# An antibody Fv against a putative quinol monooxygenase

Our target was a putative quinol monooxygenase from Sessilibacter corallicola, possibly just one domain of the protein. The site spanned helices, neighbouring strands and a short loop. Nothing here was measured: every structure and every effect on binding is a prediction.

Target sequence: MSFVVISHVKYPAELAEKIQQAGQDLVPVIRAQPGIISFNFHKGNDENCTMMYWECESDQAYAACFQAPEWLSIMEANKALFASEGVEFAQSTYTKLA

Starting antibody Fv: VH: EVQLQQSGAELVKPGASVKLSCKASGYTFTDYSMHWVKQRPGRGLEWIGRIKPEDLIIKYNLKFKSKATLTVDKPSSTAYMQLSSLTSEDSAVYYCARMEDTPNYAFDYWGQGTTLTVSS VL: QAVVTQESALTTSPGETVTLTCRSSTGPVTAIMFVNWVQEKPRHLFTGLIGGNGKPVPGVPARFSGSLIGNKAALTITGAQTEDEAIYFCALRHNNKYVFGGGTKLTVL

This is the structural model for those sequences.
Amino acid sequence: MSFVVISHVKYPAELAEKIQQAGQDLVPVIRAQPGIISFNFHKGNDENCTMMYWECESDQAYAACFQAPEWLSIMEANKALFASEGVEFAQSTYTKLA
Amino acid sequence: EVQLQQSGAELVKPGASVKLSCKASGYTFTDYSMHWVKQRPGRGLEWIGRIKPEDLIIKYNLKFKSKATLTVDKPSSTAYMQLSSLTSEDSAVYYCARMEDTPNYAFDYWGQGTTLTVSS
Amino acid sequence: QAVVTQESALTTSPGETVTLTCRSSTGPVTAIMFVNWVQEKPRHLFTGLIGGNGKPVPGVPARFSGSLIGNKAALTITGAQTEDEAIYFCALRHNNKYVFGGGTKLTVL
């Protein structure tokens, strides 16, 4: 059964473009990692947030993505952005049933 | 030398309020956020919230939002935490801890703790 | 509410390498959680070891390092010393707050 993660980044309106661009830069990197079945990056319609849907072969495949050199490079370049006031990260995990 | 000097132990009755202090020295007070942490024996640490002295932006753990009030006095480089409507569950050691926002995001220096005892 | 879990106790010997772990109930620990490691010595002496960027606080001995291993955050002490006997807490940022683990008591014999 697939391992699913839904995560969110909330942000103040003035950081929307930068947060969305950082996520866009990560899309091809994430999709290229072993064990990532799909990754979909979404913008909230009613709130300043992005939503990430991950379908992975395992929780280890999900975790390993964050050790990838390309992911680490992009994240390091954006660390201050994601640490900024009003930027919030949360995640939840699921087992795909259908 | 960075130091966070906390106020002395408090013995108070249920229903009262108390205001704990944390005086900072050895660094520019407005360059770091100040965090407050609760420690009860055998229960680890609980993050209460933080205040940024530069812009007075405050974040609370929702568990403590109606219990704790964080303030600062910039001229004296002192952070305060007021705890209201005290119960025995509030008996703990309370710490202030400084965090650098960039580049380290670290709880690098901690106060010595203030013991609060709530008893009738 | 995220729950952060650590080993309750570990024992090592001087000169050995020991690894303490930190697990989150919300799923695998990632770099965007700004994991911190803090040491408590007797009489409530708290000091920071590793900041949210994964790097040691200035002045921390080189034997301390932070990493993400598998699904967990890890604190590794390479060549443990008797003065490293202490309680070690991790903290991670999730849903706009820091959540501390229960702490690991490290004994160095």

Antibody residues carry H: for the heavy chain or L: for the light chain, numbered sequentially along each. Residues without a prefix belong to the target.

At the outset, CDR-L1 lay across target residues including Y62, F66, W71, F82 and F89. CDR-L3 ran beside the strand around E88, and CDR-H2 met E85 in the loop. In each round, a script mutated the best design so far, the template, and the result was compared with it.

## CDR-L1 and the loops around it

Round 1 tried L:A31→G/L:I32→V/L:N96→H, and the binder was predicted to hold the target less firmly. L:A31 had rested against W71 and made a backbone hydrogen bond to K79, whereas glycine only grazed K79. Valine reached M75 but gave up the isoleucine's contacts with F82 and F89. In CDR-L3, histidine traded packing on E88 for hydrogen bonds to the backbone of S84 and V87. Trimming two side chains over a hydrophobic surface may have been the cost, and the starting design remained the template.

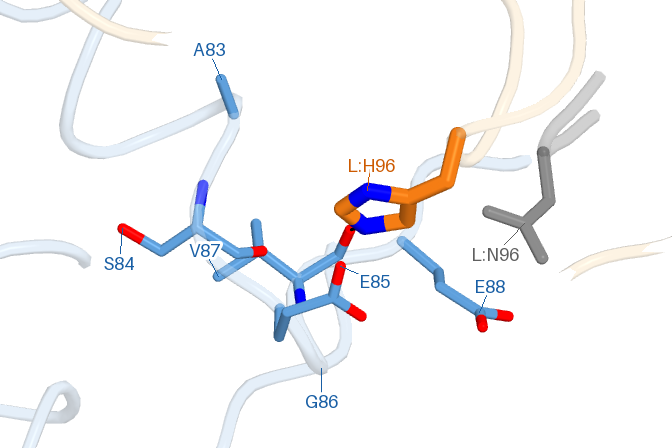
L:N96→H beside target residues A83 to E88, with the old binder laid onto the new pose and, as in all close-ups, the old side chain gray, the new one orange and the target blue. Each close-up shows one of several predicted models, with close polar atoms joined by dashes; the text counts only contacts that most of the models share.

In round 2, the model's verdict on H:Y105→W/L:T30→N/L:A31→F was improved binding. The tyrosine in CDR-H3 had touched only A83, while tryptophan covered K79, A80 and A83. L:N30 kept F66 and added F89, and L:F31 lay against W71, M75 and K79. Larger rings plausibly buried more of these helices, including the aliphatic stem of K79, though no single mutation could claim the gain. All three entered the template.

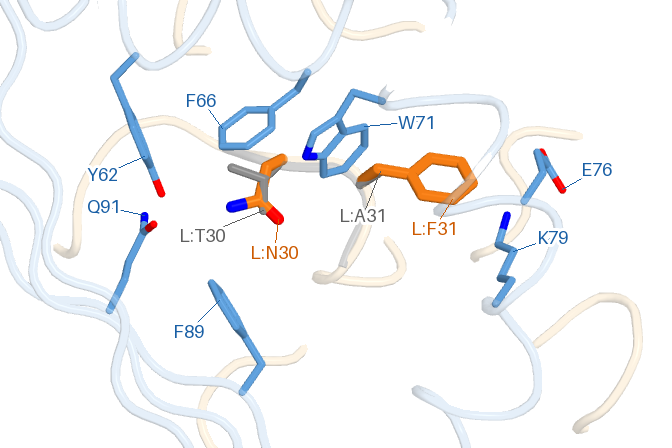
L:A31→F and L:T30→N with target residues including F66, W71, K79 and F89.

Round 3 produced the L:G54→N form, which was expected to grip the target more tightly. Neither residue at this CDR-L2 position made a lasting contact, so the explanation was not a direct one. Nearby, L:K55 gained a salt bridge to E76, and farther off L:P28 reached T93, while some other CDR-L1 contacts disappeared. Replacing a flexible glycine may have settled the loop differently. The asparagine was carried forward.

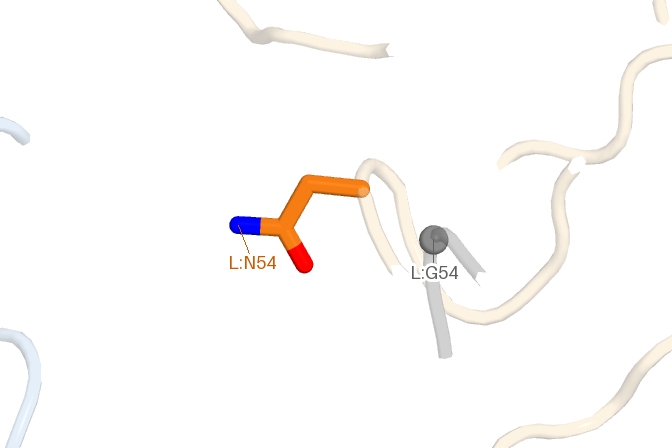
L:G54→N, with no target residue near enough to be drawn.

## The E85 loop and the K79 helix

With H:K52→R/L:M33→F/L:N96→Q in round 4, the modelled binder held the target more firmly. Arginine preserved the lysine's salt bridge to E85. L:M33 had by then been only brushing Q91, and phenylalanine settled against F89. The longer glutamine turned a glancing approach to the loop into a hydrogen bond with the S84 backbone and packing on E85. Better reach at both light-chain positions was a reasonable explanation, and the trio joined the template.

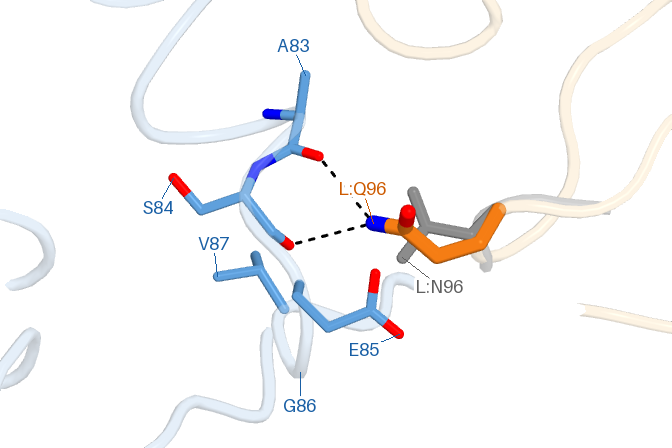
L:N96→Q beside target residues A83, S84, E85, G86 and V87.

For H:W105→Y/L:F33→H/L:Q96→S, round 5 predicted impaired binding. Tyrosine kept A83 and hydrogen-bonded to its backbone, but uncovered K79 and A80. Histidine scarcely reached F89, and the short serine lost the loop altogether. Each replacement was smaller or more polar, and one new hydrogen bond apparently could not make up for the lost packing. We kept the template.

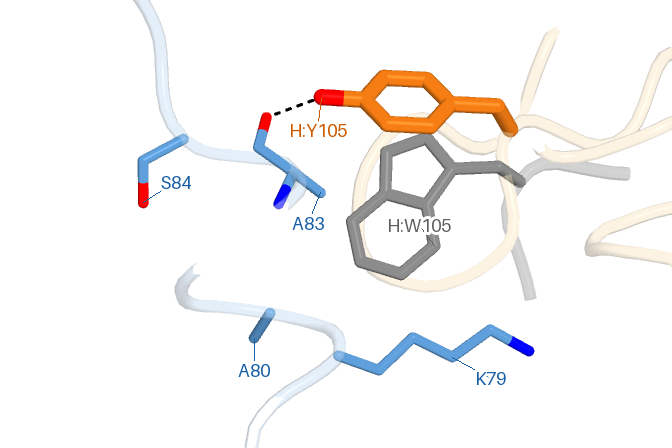
H:W105→Y with target residues K79, A80, A83 and S84.

The L:N30→H/L:F34→W/L:R93→K form of round 6 was computed to grip far less tightly. Histidine actually touched more of the target, adding F66 and W71 to F89. But tryptophan kept only K79 of the phenylalanine's two partners, losing A83. In CDR-L3, arginine had both packed on A83 and bonded to its backbone, and lysine hardly reached it. Weakening the hold on A83 from two sides may have mattered, since the same charge does not guarantee the same reach. None of these mutations was retained.

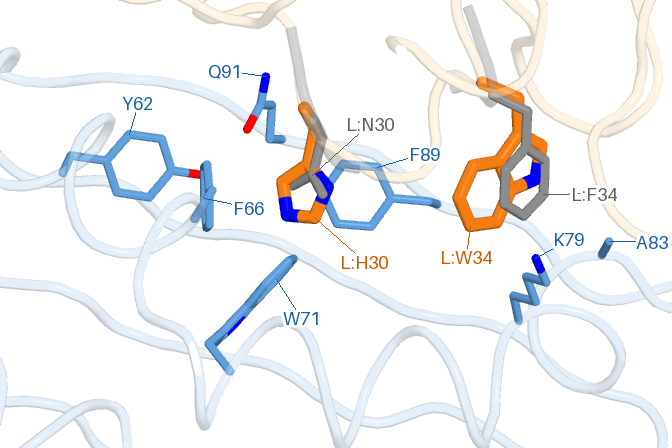
L:N30→H and L:F34→W with target residues including F66, W71, K79, A83 and F89.

## The hydrophobic patch and the Y62 edge

Round 7 brought H:P103→K/L:I32→F, and the binder was predicted to hold on more firmly. In CDR-H3, the proline's backbone hydrogen bond to K79 vanished, and lysine found no stable partner. Meanwhile, L:F32 kept F82 and F89 and extended to V9 and M75, bridging strand and helix. L:N30 also gained a hydrogen bond to Q91, and L:F34 reached F82. Fuller hydrophobic packing seemed the likelier cause, although the two mutations were not separated. Both went into the template.

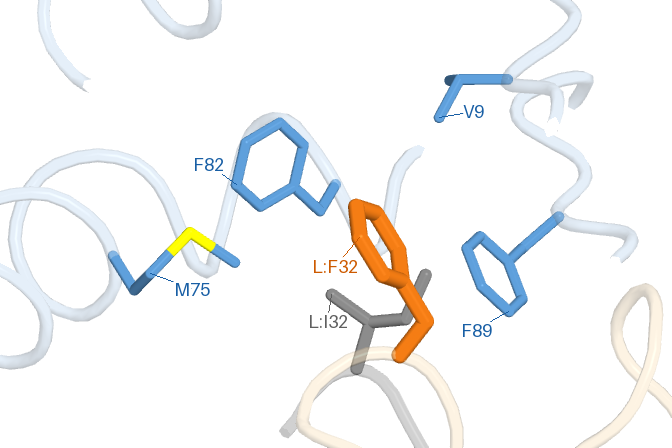
L:I32→F among target residues V9, M75, F82 and F89.

In round 8, the model returned impaired binding for L:P28→H. This CDR-L1 proline had packed on Y62 and T93, with a backbone hydrogen bond to Q91. Histidine kept that bond and Y62, exchanging T93 for F3, but framework residue L:N71 lost its contacts with D59 and A63. Because this mutation came alone, it showed a preference for proline, perhaps because the compact, rigid ring held the loop in shape. Proline stayed.

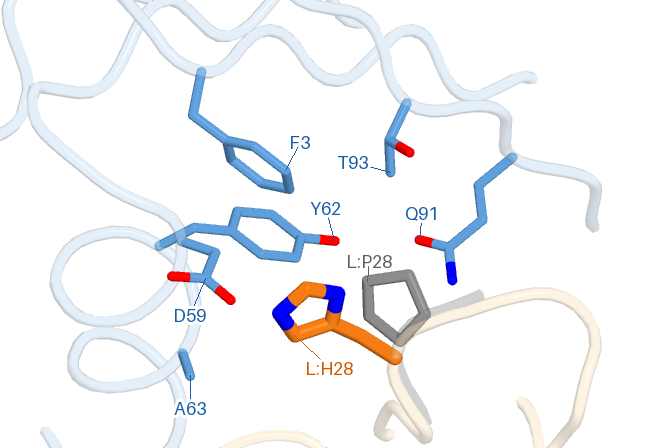
L:P28→H with target residues including F3, Y62, Q91 and T93.

The L:P28→A/L:F31→V/L:F32→M form in round 9 had a much weaker predicted grip. Alanine lost Y62 and T93 and only skimmed Q91. L:F31 had by now been touching W71, M75, E76, K79 and F82, and valine kept just W71. Methionine retained F82 and F89 but not V9 or M75. In addition, L:N54 lost hydrogen bonds to E76 and K79, which it had acquired since its introduction. Removing three rings probably left the loop fitting poorly, and the template stood.

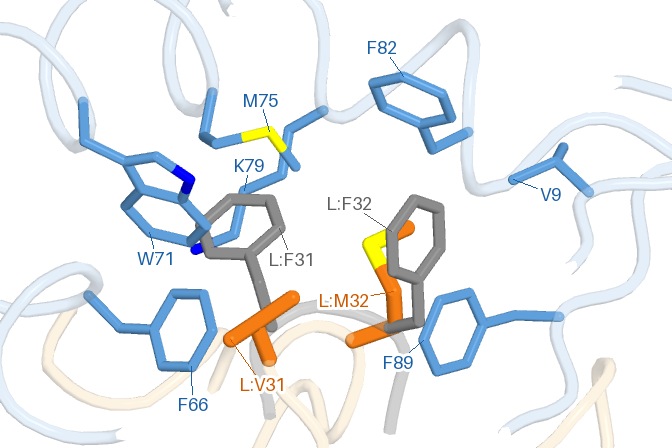
L:F31→V and L:F32→M with target residues including V9, W71, M75, K79, F82 and F89.

With L:P28→V/L:F32→V/L:R93→K in round 10, the computed hold was far less firm. L:V28 preserved Y62 and the Q91 bond but lost T93. L:V32 touched only F89, and lysine again fell short of A83. Both valine at L:32 and lysine at L:93 had now appeared twice in weaker designs, suggesting too little reach, though always alongside other mutations. The template was unchanged.

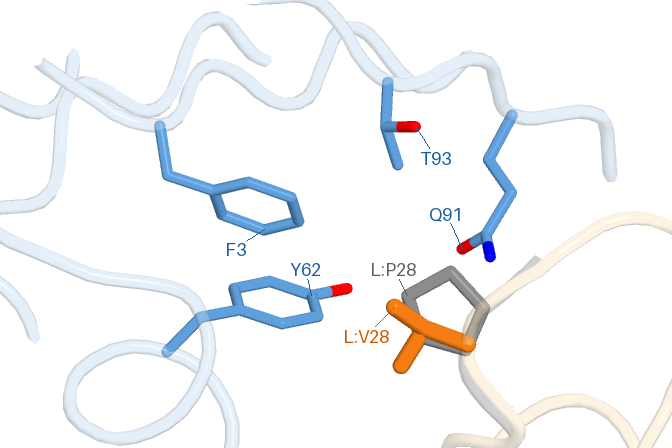
L:P28→V with target residues F3, Y62, Q91 and T93.

Round 11 modelled L:P28→T/L:N95→Y, and the output was severely impaired binding. Threonine packed on Y62 and F66 but lost T93 and the Q91 bond, and L:N71 again let go of D59 and A63. In CDR-L3, tyrosine kept contact with E88 but lacked the asparagine's hydrogen bond to the F89 backbone. Losing two polar anchors on one strand may have loosened that edge. We set both mutations aside.

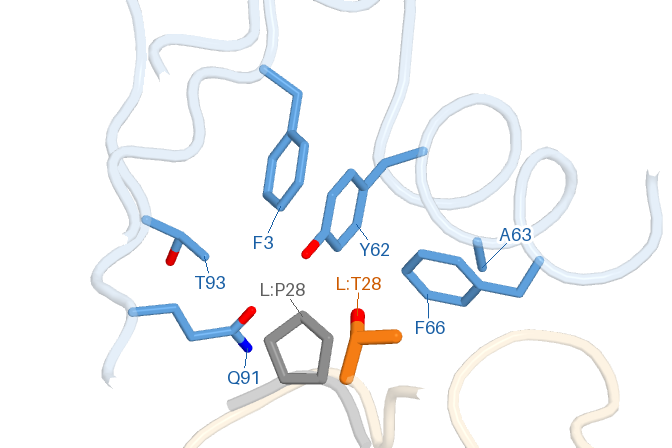
L:P28→T with target residues including Y62, F66, Q91 and T93.

## Charged positions and the strand edge

The H:R50→K form of round 12 was expected to grip about as tightly as the template. Lysine made the same salt bridge to E85 that arginine had, so either cation seemed to serve at this CDR-H2 position. With nothing gained, arginine remained.

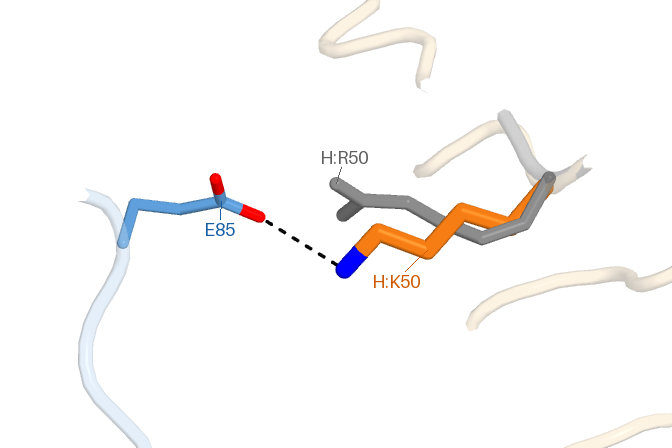
H:R50→K beside target residue E85.

With H:R50→S/L:N30→D/L:K55→H in round 13, the binder's predicted hold was essentially unchanged. Serine gave up the salt bridge to E85. Aspartate still packed on F66 and F89, but hydrogen-bonded to Y62 instead of Q91. L:K55 had paired with E76 while sitting near the like-charged K79, whereas histidine hydrogen-bonded to both. Gains and losses may have cancelled, or H:R52 may have been enough for E85. The template carried on.

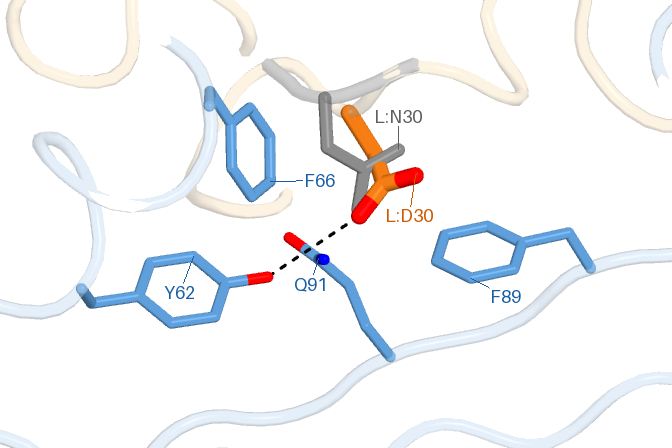
L:N30→D with target residues Y62, F66, F89 and Q91.

For L:P28→G/L:G52→V/L:N95→D, round 14 predicted greatly impaired binding. Glycine at L:28 kept the Q91 bond but none of the proline's packing. In CDR-L2, valine lost the backbone hydrogen bond that L:G52 had made to K79. Aspartate lost the bond to F89 and put a negative charge beside E88, where repulsion was likely. Any of these could have contributed, and none was adopted.

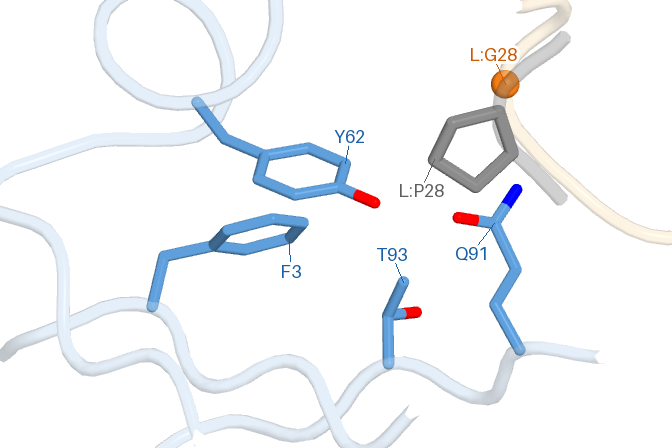
L:P28→G with target residues F3, Y62, Q91 and T93.

The L:F31→I/L:N95→L form in round 15 gripped less tightly in the model. Isoleucine retained W71, M75 and K79 but missed E76 and F82, so a branched aliphatic group seemed to cover less than the ring had. Leucine, with no side-chain hydrogen-bonding group, only grazed E88 and F89. L:N30 also lost its bond to Q91. We stayed with the template.

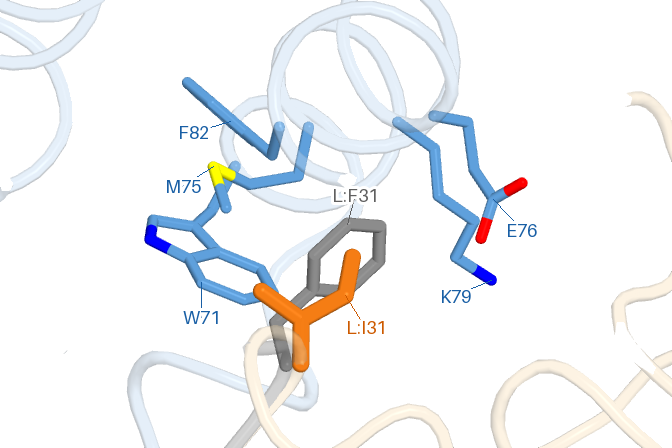
L:F31→I with target residues W71, M75, E76, K79 and F82.

With L:F32→M/L:N95→H in round 16, the binder was predicted to hold about as firmly as before. Methionine again kept F82 and F89 while losing V9 and M75. Histidine replaced the bond to the F89 backbone with one to E88, and L:N30 gained a bond to Y62. Those bonds may have offset the lost packing, or V9 and M75 may have been dispensable. Either way, methionine looked tolerable here and was unlikely to explain round 9 alone. The template was retained.

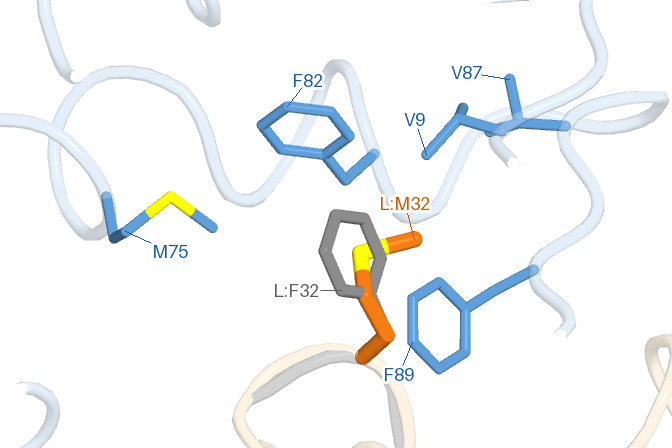
L:F32→M with target residues V9, M75, F82, V87 and F89.

## The interface as a whole

The best design was the one from round 7. It was predicted to bind far better than the start, with a confidently modelled interface, and it carried H:K52→R/H:P103→K/H:Y105→W together with L:T30→N/L:A31→F/L:I32→F/L:M33→F/L:G54→N/L:N96→Q.

Final antibody Fv: VH: EVQLQQSGAELVKPGASVKLSCKASGYTFTDYSMHWVKQRPGRGLEWIGRIRPEDLIIKYNLKFKSKATLTVDKPSSTAYMQLSSLTSEDSAVYYCARMEDTKNWAFDYWGQGTTLTVSS VL: QAVVTQESALTTSPGETVTLTCRSSTGPVNFFFFVNWVQEKPRHLFTGLIGGNNKPVPGVPARFSGSLIGNKAALTITGAQTEDEAIYFCALRHNQKYVFGGGTKLTVL

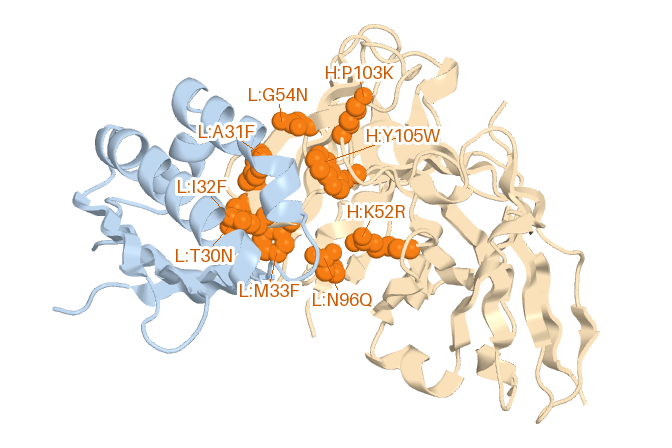
The whole final complex, with the target pale blue, the binder pale orange and side chains that differ from the start shown as orange spheres.

So what did this target want? Above all, the predictions favored large hydrophobic side chains over W71, M75, F82 and F89, supplied by phenylalanines from L:31 to L:34, with methionine a possible alternative at L:32. They also favored designs with tryptophan at H:105 across K79, A80 and A83. Proline at L:28 suited the Y62 edge, and every design that replaced it fared worse.

Around that core, the predictions favored polar residues with suitable reach: arginine at L:93 for A83, glutamine at L:96 for the S84 backbone, and asparagine, or perhaps histidine, at L:95. Asparagine was preferred to glycine at L:54. E85 was met by a cation at H:52 throughout, while H:50 appeared more forgiving.

The things to avoid, mostly inferred from combined mutations, were small side chains at L:31 and L:32, lysine at L:93, added bulk at L:34 or L:52, and an acidic, aliphatic or tyrosine side chain at L:95 beside E88.